Interviewer: A target histidine sits among four light-chain side chains of an antibody Fv. The target is a coiled coil domain-containing protein from Vibrionaceae, possibly just one domain of it.

Target: MQRQEMIDKLHNRLQDWNQEIDKLEEKANVASANAKAEYRESIEHLRARKEQAKTRINELQHASDDAWDDIKQGAEQALTSLKDAYDSAKQKF

Starting antibody: VH: QVQLQQWGAGLLKPSETLSLTCAVYGGSFSGNDWSWIRQPPGKGLEWIGEIDDDGTTIYNPSLKSRVTMSVDTSKNQFSLKVSSVTAADTAVYFCARTSRDGFAMDVWGKGTTVTVSS VL: QSVLTQPPSASGTPGQRVSISCSGSSSNIGKMIVWWYQQLPGTAPKLLIFADNQRPSGVPDRFSGSKSGTSASLAISGLRSEDEADYYCAAIESSTGTVVFGTGTKVTVL

Predicted structure:
Amino acid sequence: MQRQEMIDKLHNRLQDWNQEIDKLEEKANVASANAKAEYRESIEHLRARKEQAKTRINELQHASDDAWDDIKQGAEQALTSLKDAYDSAKQKF
Amino acid sequence: QVQLQQWGAGLLKPSETLSLTCAVYGGSFSGNDWSWIRQPPGKGLEWIGEIDDDGTTIYNPSLKSRVTMSVDTSKNQFSLKVSSVTAADTAVYFCARTSRDGFAMDVWGKGTTVTVSS
Amino acid sequence: QSVLTQPPSASGTPGQRVSISCSGSSSNIGKMIVWWYQQLPGTAPKLLIFADNQRPSGVPDRFSGSKSGTSASLAISGLRSEDEADYYCAAIESSTGTVVFGTGTKVTVL
Repeated sequence: MQRQEMIDKLHNRLQDWNQEIDKLEEKANVASANAKAEYRESIEHLRARKEQAKTRINELQHASDDAWDDIKQGAEQALTSLKDAYDSAKQKF
Repeated sequence: QVQLQQWGAGLLKPSETLSLTCAVYGGSFSGNDWSWIRQPPGKGLEWIGEIDDDGTTIYNPSLKSRVTMSVDTSKNQFSLKVSSVTAADTAVYFCARTSRDGFAMDVWGKGTTVTVSS
Repeated sequence: QSVLTQPPSASGTPGQRVSISCSGSSSNIGKMIVWWYQQLPGTAPKLLIFADNQRPSGVPDRFSGSKSGTSASLAISGLRSEDEADYYCAAIESSTGTVVFGTGTKVTVL
């Protein structure tokens, strides 16, 4: 139960970031030609970080008891890395 | 009870694109991951990848360059495309639910036989 | 990438116990839970064991799973003719976050 609550929390955090990335993608779609290449690169970087975070969360869902704490820390770090990448990218938009 | 129904073209020529769709009935589409698995004739199971309702994917590295999965949440469907098929892609293809509560692929479609002619 | 290795076949007479090994590595079985799937001829796989040793509802208790180190085992006690099927272990490969299946074991009831 406590593990399932943590996994659900991590999935919800990832979904919140998906929504924020979608908002940046909308801005990229209406950007000037000069800005679009940089915005597209930023969006691709954020999507890669999102995929990495999803991978860590899936690992956590399937982790044995003795590996759980280390894998949980990795999943939390992946979400923090996504947040940091988003904050940096958002400054360009 | 959750059921998966799958469909798509079963006979392809080399270099064509395989396209399969799986529909989810009797349960929640959100909150789960959705997988594709294949099994060549007389051989074992190979996991292709999974997708969630946000469209976030994880792919088998050996297939990643040729595979695209997508979701249509308005229809409770997810889809698989495999580009540039060869005879090695001949297999039965299964869709499955990966339950976040059960930690397993616990509901499977019946399978779709795909044959790539030579 | 890595593969979970199973014997290609196993056999027994009705009532006997049959065990199927599944050999992996520290990056999969060594830190991830193991599943087992039963595939009856001509059908889709069915979840038989999850979380190393847990049975879903409807799976008889003569099926049991265990795990030690980087290896797992499925045991079928009281073997029955309807147990004649292919059996696959599975786990997450942590280096890629992907599912890997075992090579499969055909169980024959003699």

How should we read the candidates?

Designer: All structures and changes in binding come from computation, not experiment. Numbering is sequential along each chain. H: and L: mark the antibody's heavy and light chains, while target residues, like that histidine, H62, have no prefix.

Interviewer: What do H:T56W and H:R100V do together?

Designer: They give a predicted loss. Originally H:T56, in CDR-H2, rests against K50, E51 and K54, while H:R100, in CDR-H3, hydrogen-bonds to H11 and, through a backbone contact, Q4. The candidate has no reliable pose, and neither replacement can be blamed alone.

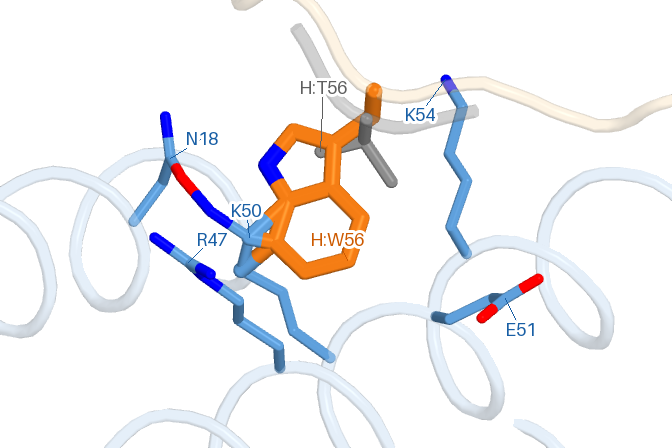
H:T56W near N18, R47, K50, E51 and K54, with the old side chain gray, the new orange and target residues blue. Dashes in these pictures mark polar contacts in a single prediction; the text goes by what most predictions agree on, which may be fewer bonds.

Interviewer: And H:T56S alone?

Designer: It is predicted to weaken binding. Serine lacks threonine's methyl group and may be too small to lie against K50 and K54, though the pose is too uncertain to confirm that.

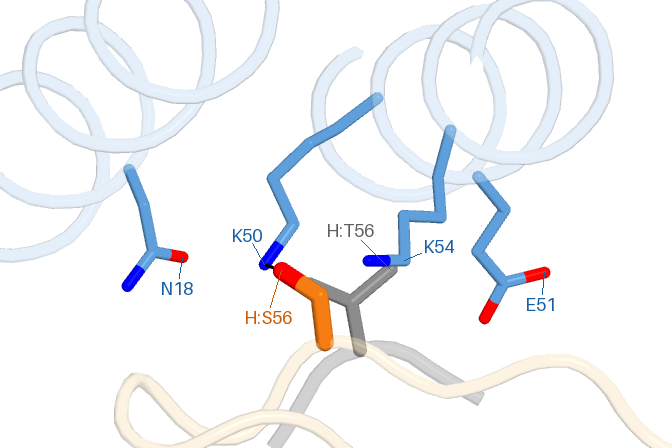
H:T56S with N18, K50, E51 and K54.

Interviewer: What about H:T56D with L:S94H?

Designer: Predicted binding is about level. The aspartate forms a salt bridge with K50, hydrogen-bonds to N18 and still touches K54. In CDR-L3, histidine hydrogen-bonds to R56 and E59, where serine only grazed E59. However, H:F103 loses its contacts with Q61 and H62, which may offset these additions.

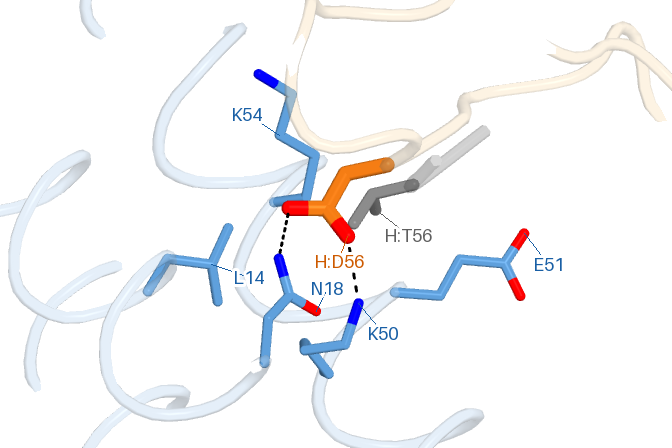
H:T56D among L14, N18, K50, E51 and K54.

Interviewer: How does H:R100G fare?

Designer: The predicted loss is large, and no dependable pose emerges. Glycine removes the side chain that lay against H11 and may loosen the loop. Arginine seems worth having despite the nearby positive charge of K54.

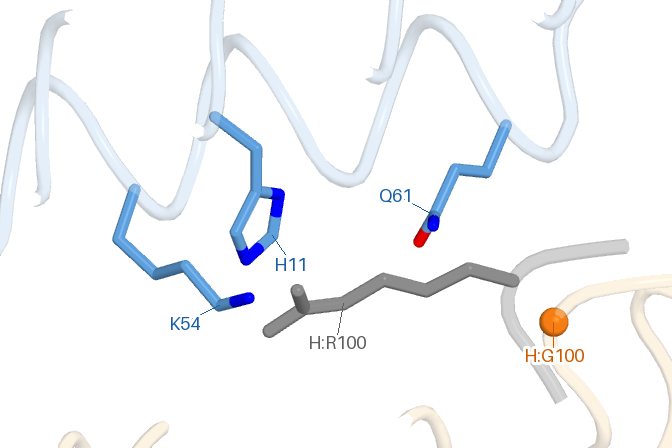
H:R100G with H11, K54 and Q61.

Interviewer: What does L:I33M do?

Designer: The modelled interaction gets stronger. This CDR-L1 residue keeps its packing and backbone hydrogen bond with H62, and now reaches A63, probably because methionine is longer and more flexible. Although H:D54 loses its packing against Q15, this becomes the best design so far.

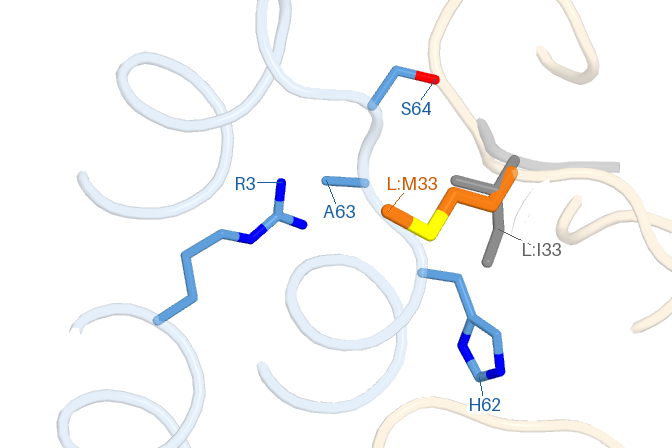
L:I33M beside R3, H62, A63 and S64.

Interviewer: And L:G30A on that design?

Designer: The predicted effect is neutral, so it is not kept. Neither glycine nor alanine steadily touches the target from this CDR-L1 position.

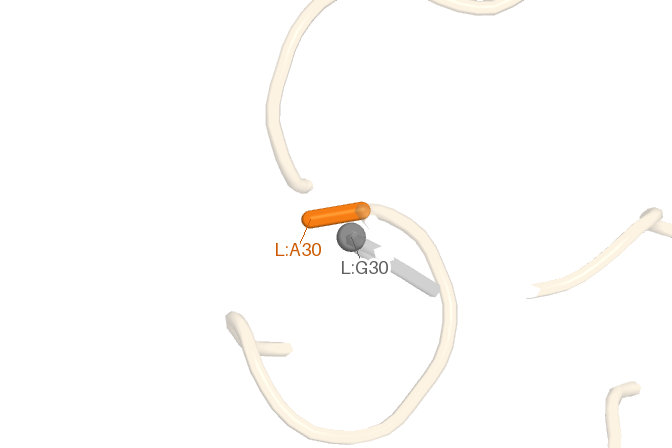
L:G30A, with no target residue close enough to draw.

Interviewer: What about its neighbour, with L:K31F?

Designer: That is far inferior by the score. The lysine residue makes backbone hydrogen bonds with S64 in the target's loop, whereas the candidate cannot be placed reliably. A bulky ring may disturb that close pairing.

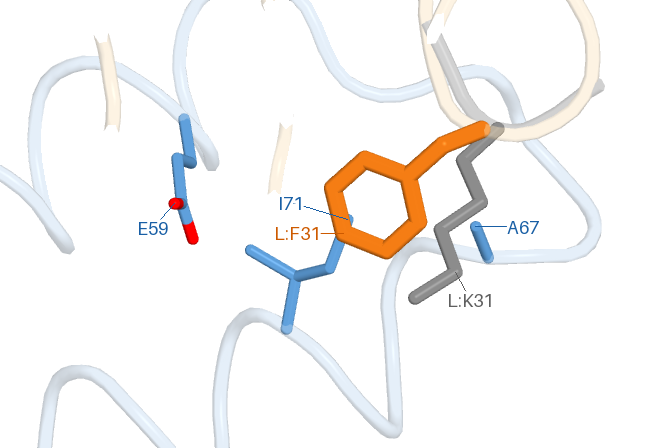
L:K31F overlaid on the earlier pose, with E59, A67 and I71.

Interviewer: How does L:S95G compare?

Designer: It brings a predicted gain. Serine has no steady target contact at this CDR-L3 position, while glycine makes backbone hydrogen bonds to R56 and E59. Its conformational freedom plausibly lets the loop approach the helix. It joins L:I33M in the best design so far.

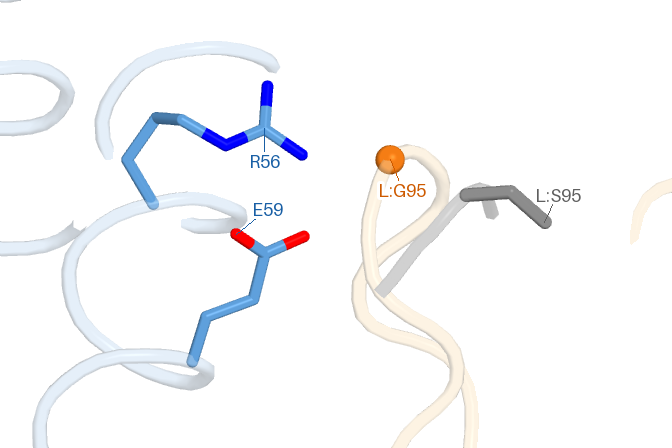
L:S95G beside R56 and E59.

Interviewer: What happens with L:K31F and L:M32F together?

Designer: The predicted effect is strongly negative. Beforehand, L:K31 bonds with S64 and touches A67, while L:M32 nestles against E59, H62 and I71. With both rings the pose is unresolved, and what L:M32F itself contributes is unclear.

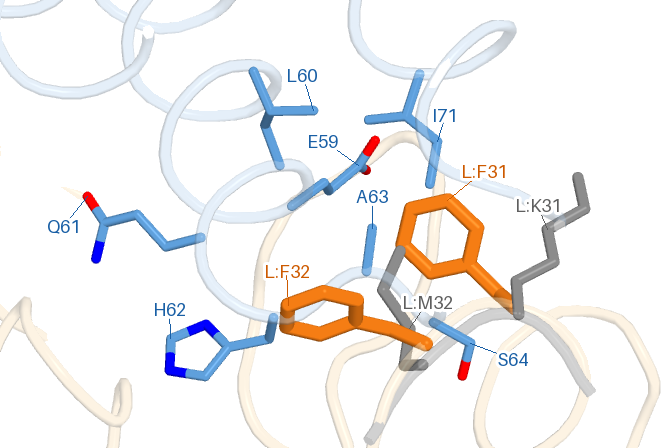
L:K31F and L:M32F overlaid on the earlier pose, with E59 through S64 and I71.

Interviewer: And H:D54S, in CDR-H2?

Designer: Predicted binding hardly moves. Aspartate only brushes Q15 and N18, whereas serine sits against N18 and hydrogen-bonds to it. The added bond brings no evident benefit, and aspartate stays.

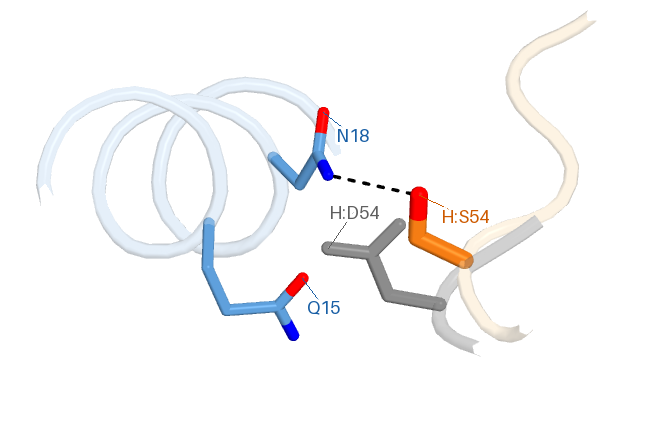
H:D54S beside Q15 and N18.

Interviewer: What does L:M32K do?

Designer: The modelled interaction gets much weaker, with no trustworthy pose. Lysine might seem a partner for E59, but methionine also lies against H62 and the hydrophobic I71, where a charge may be costly to bury.

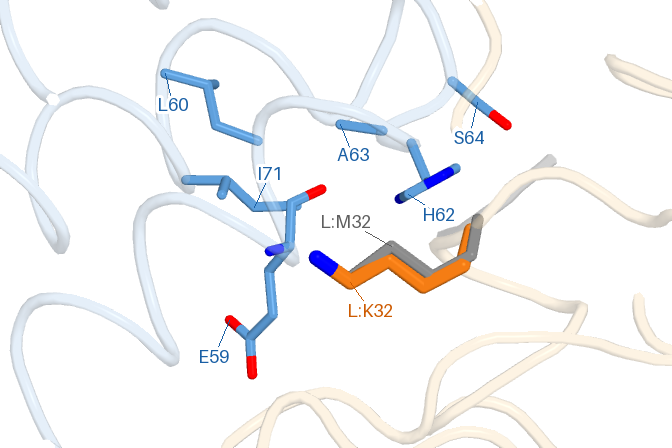
L:M32K overlaid on the earlier pose, with E59, L60, H62, A63, S64 and I71.

Interviewer: How about H:E50D with L:M32S?

Designer: The pair is inferior by the score. The shorter acid loses glutamate's hydrogen bond to N58, and serine merely skims H62 and S64 in place of methionine's packing. L:M33 also loses A63. Both replacements appear to lack reach, but their costs cannot be separated.

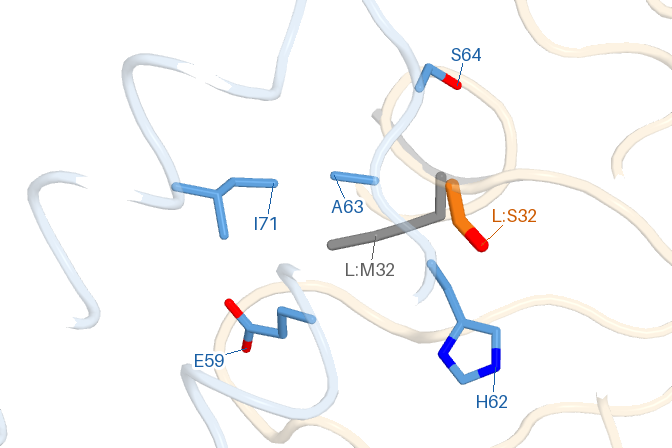
L:M32S with E59, H62, A63, S64 and I71.

Interviewer: And H:R100G with L:M32Y?

Designer: Together they give a predicted loss. Tyrosine keeps methionine's partners and adds A63, but glycine gives up H11 and scarcely reaches Q4 or Q61. The H:E50 bond to N58 also goes, while L:G97 gains one there. Tyrosine appears to fit, though its own effect is not isolated.

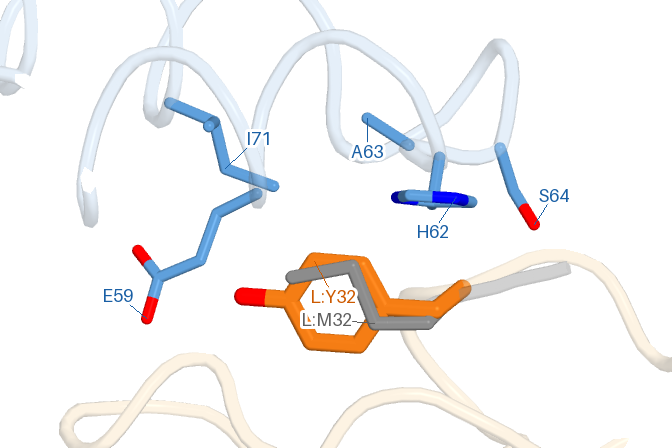
L:M32Y with E59, H62, A63, S64 and I71.

Interviewer: What does L:K31F alone do with L:S95G present?

Designer: It is again predicted to weaken binding greatly. The S64 bonds and A67 contact give way to an uncertain pose, so the altered CDR-L3 apparently does not compensate.

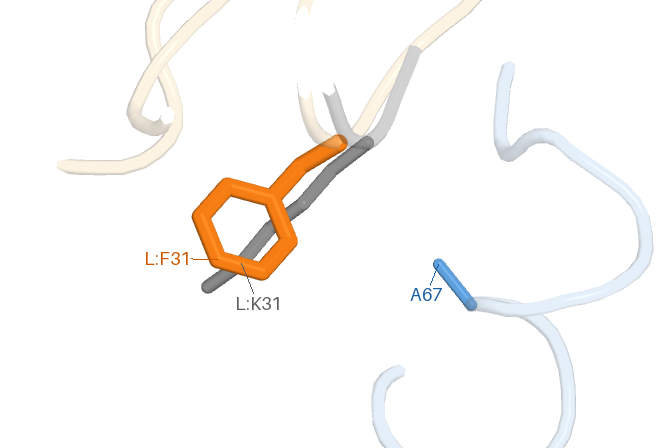
L:K31F overlaid on the earlier pose, with A67.

Interviewer: What about H:D52N?

Designer: Its predicted effect is negative. This CDR-H2 aspartate forms a salt bridge with K54, while the similarly sized but neutral asparagine only grazes K54 and L14. That suggests the charge matters, even though H:E50 picks up a bridge to K54.

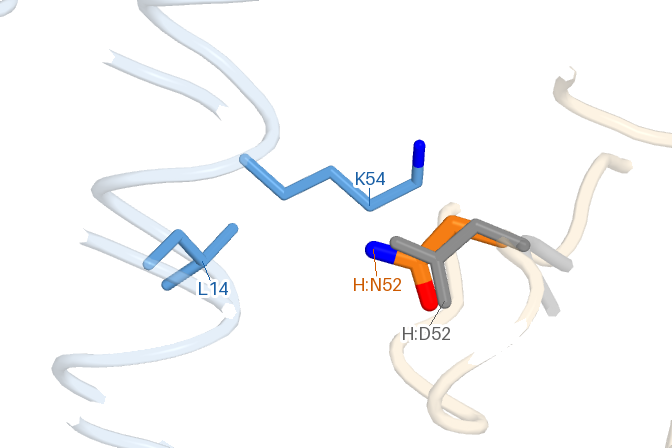
H:D52N beside L14 and K54.

Interviewer: And H:T56D by itself?

Designer: It roughly ties with the best design so far by the score, and threonine stays. Aspartate keeps the K54 contact, turns packing against K50 into a salt bridge and bonds to N18. Meanwhile N58 trades H:E50 for L:G97. The cost of stripping water from the charges may cancel the new bonds.

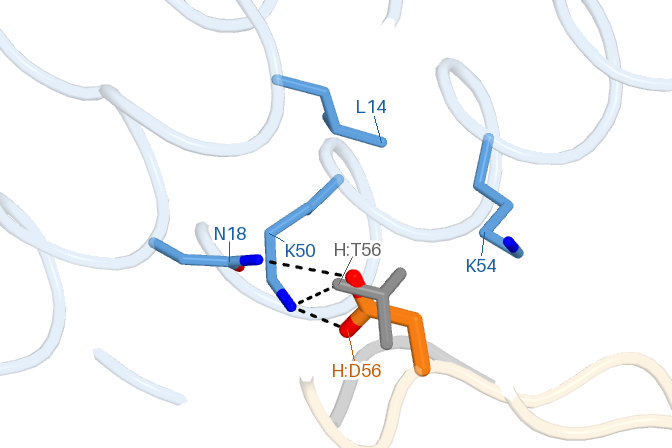
H:T56D with L14, N18, K50 and K54.

Interviewer: How do H:R100G and L:M32L fare?

Designer: There is a large predicted loss. Arginine's contacts with Q4, H11 and Q61 and methionine's with E59, H62 and I71 are at stake, but no reliable pose shows what survives. Since H:R100G alone is costly in the starting design, leucine cannot be judged here.

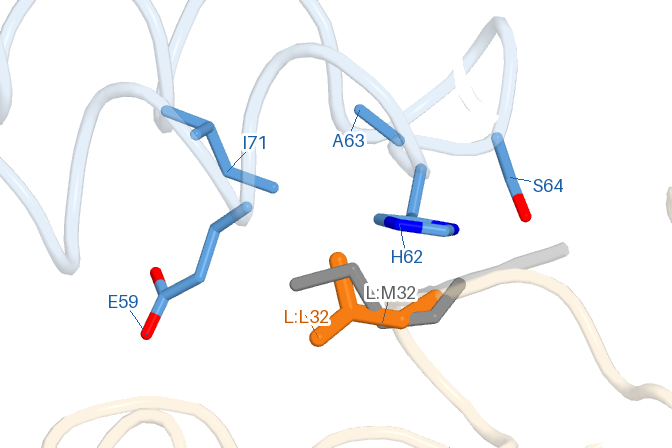
L:M32L with E59, H62, A63, S64 and I71.

Interviewer: What about H:S99R with L:N28D?

Designer: This pair is predicted to strengthen binding, and both are kept. In CDR-H3, arginine only brushes Q61, as serine does, and neither residue at the CDR-L1 position steadily touches the target. A hydrogen bond appears between H:T57 and E51, but the replacements' own contacts do not explain the result, and neither earns the credit alone.

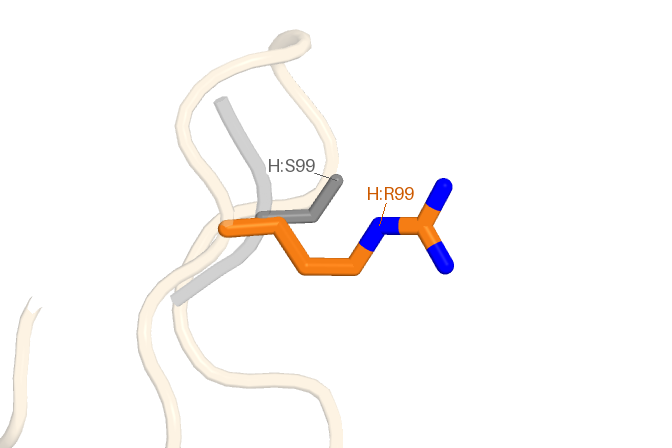
H:S99R, with no target residue close enough to draw.

Interviewer: Which candidate ranks highest overall?

Designer: The one carrying L:I33M, L:S95G, H:S99R and L:N28D. It is far superior to the start by the score, and its interface is confidently predicted.

Its sequences: VH: QVQLQQWGAGLLKPSETLSLTCAVYGGSFSGNDWSWIRQPPGKGLEWIGEIDDDGTTIYNPSLKSRVTMSVDTSKNQFSLKVSSVTAADTAVYFCARTRRDGFAMDVWGKGTTVTVSS VL: QSVLTQPPSASGTPGQRVSISCSGSSSDIGKMMVWWYQQLPGTAPKLLIFADNQRPSGVPDRFSGSKSGTSASLAISGLRSEDEADYYCAAIESGTGTVVFGTGTKVTVL

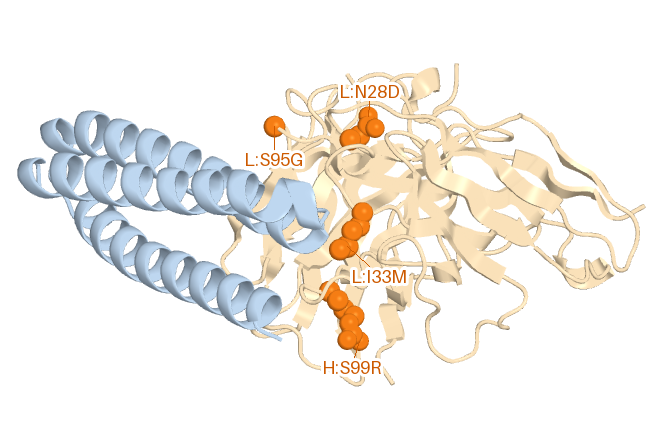
The final complex, with the target pale blue, the binder pale orange and side chains differing from the start as orange spheres.

Interviewer: So what does this target want from a binder?

Designer: Around H62, the predictions favor hydrophobic packing from L:M33, L:W35 and L:I92, with L:M33 extending to A63 and L:M32 lying against E59 and I71. They favor backbone hydrogen bonds too, from L:K31 to S64, L:M33 to H62 and the flexible L:G95 to E59.

On the heavy chain, the preferred design offers K54 two acids, H:D33 and H:D52, reaches N58 with H:E50, and lays the long H:R100 against H11 and Q61. Threonine or aspartate serves at H:56, and H:R99 with L:D28 is favored as a pair.

The predictions argue against phenylalanine at L:31, lysine at L:32, glycine at H:100, serine at H:56 and neutralizing H:D52. Extra polar bonds to N18 or K50 bring no clear predicted gain.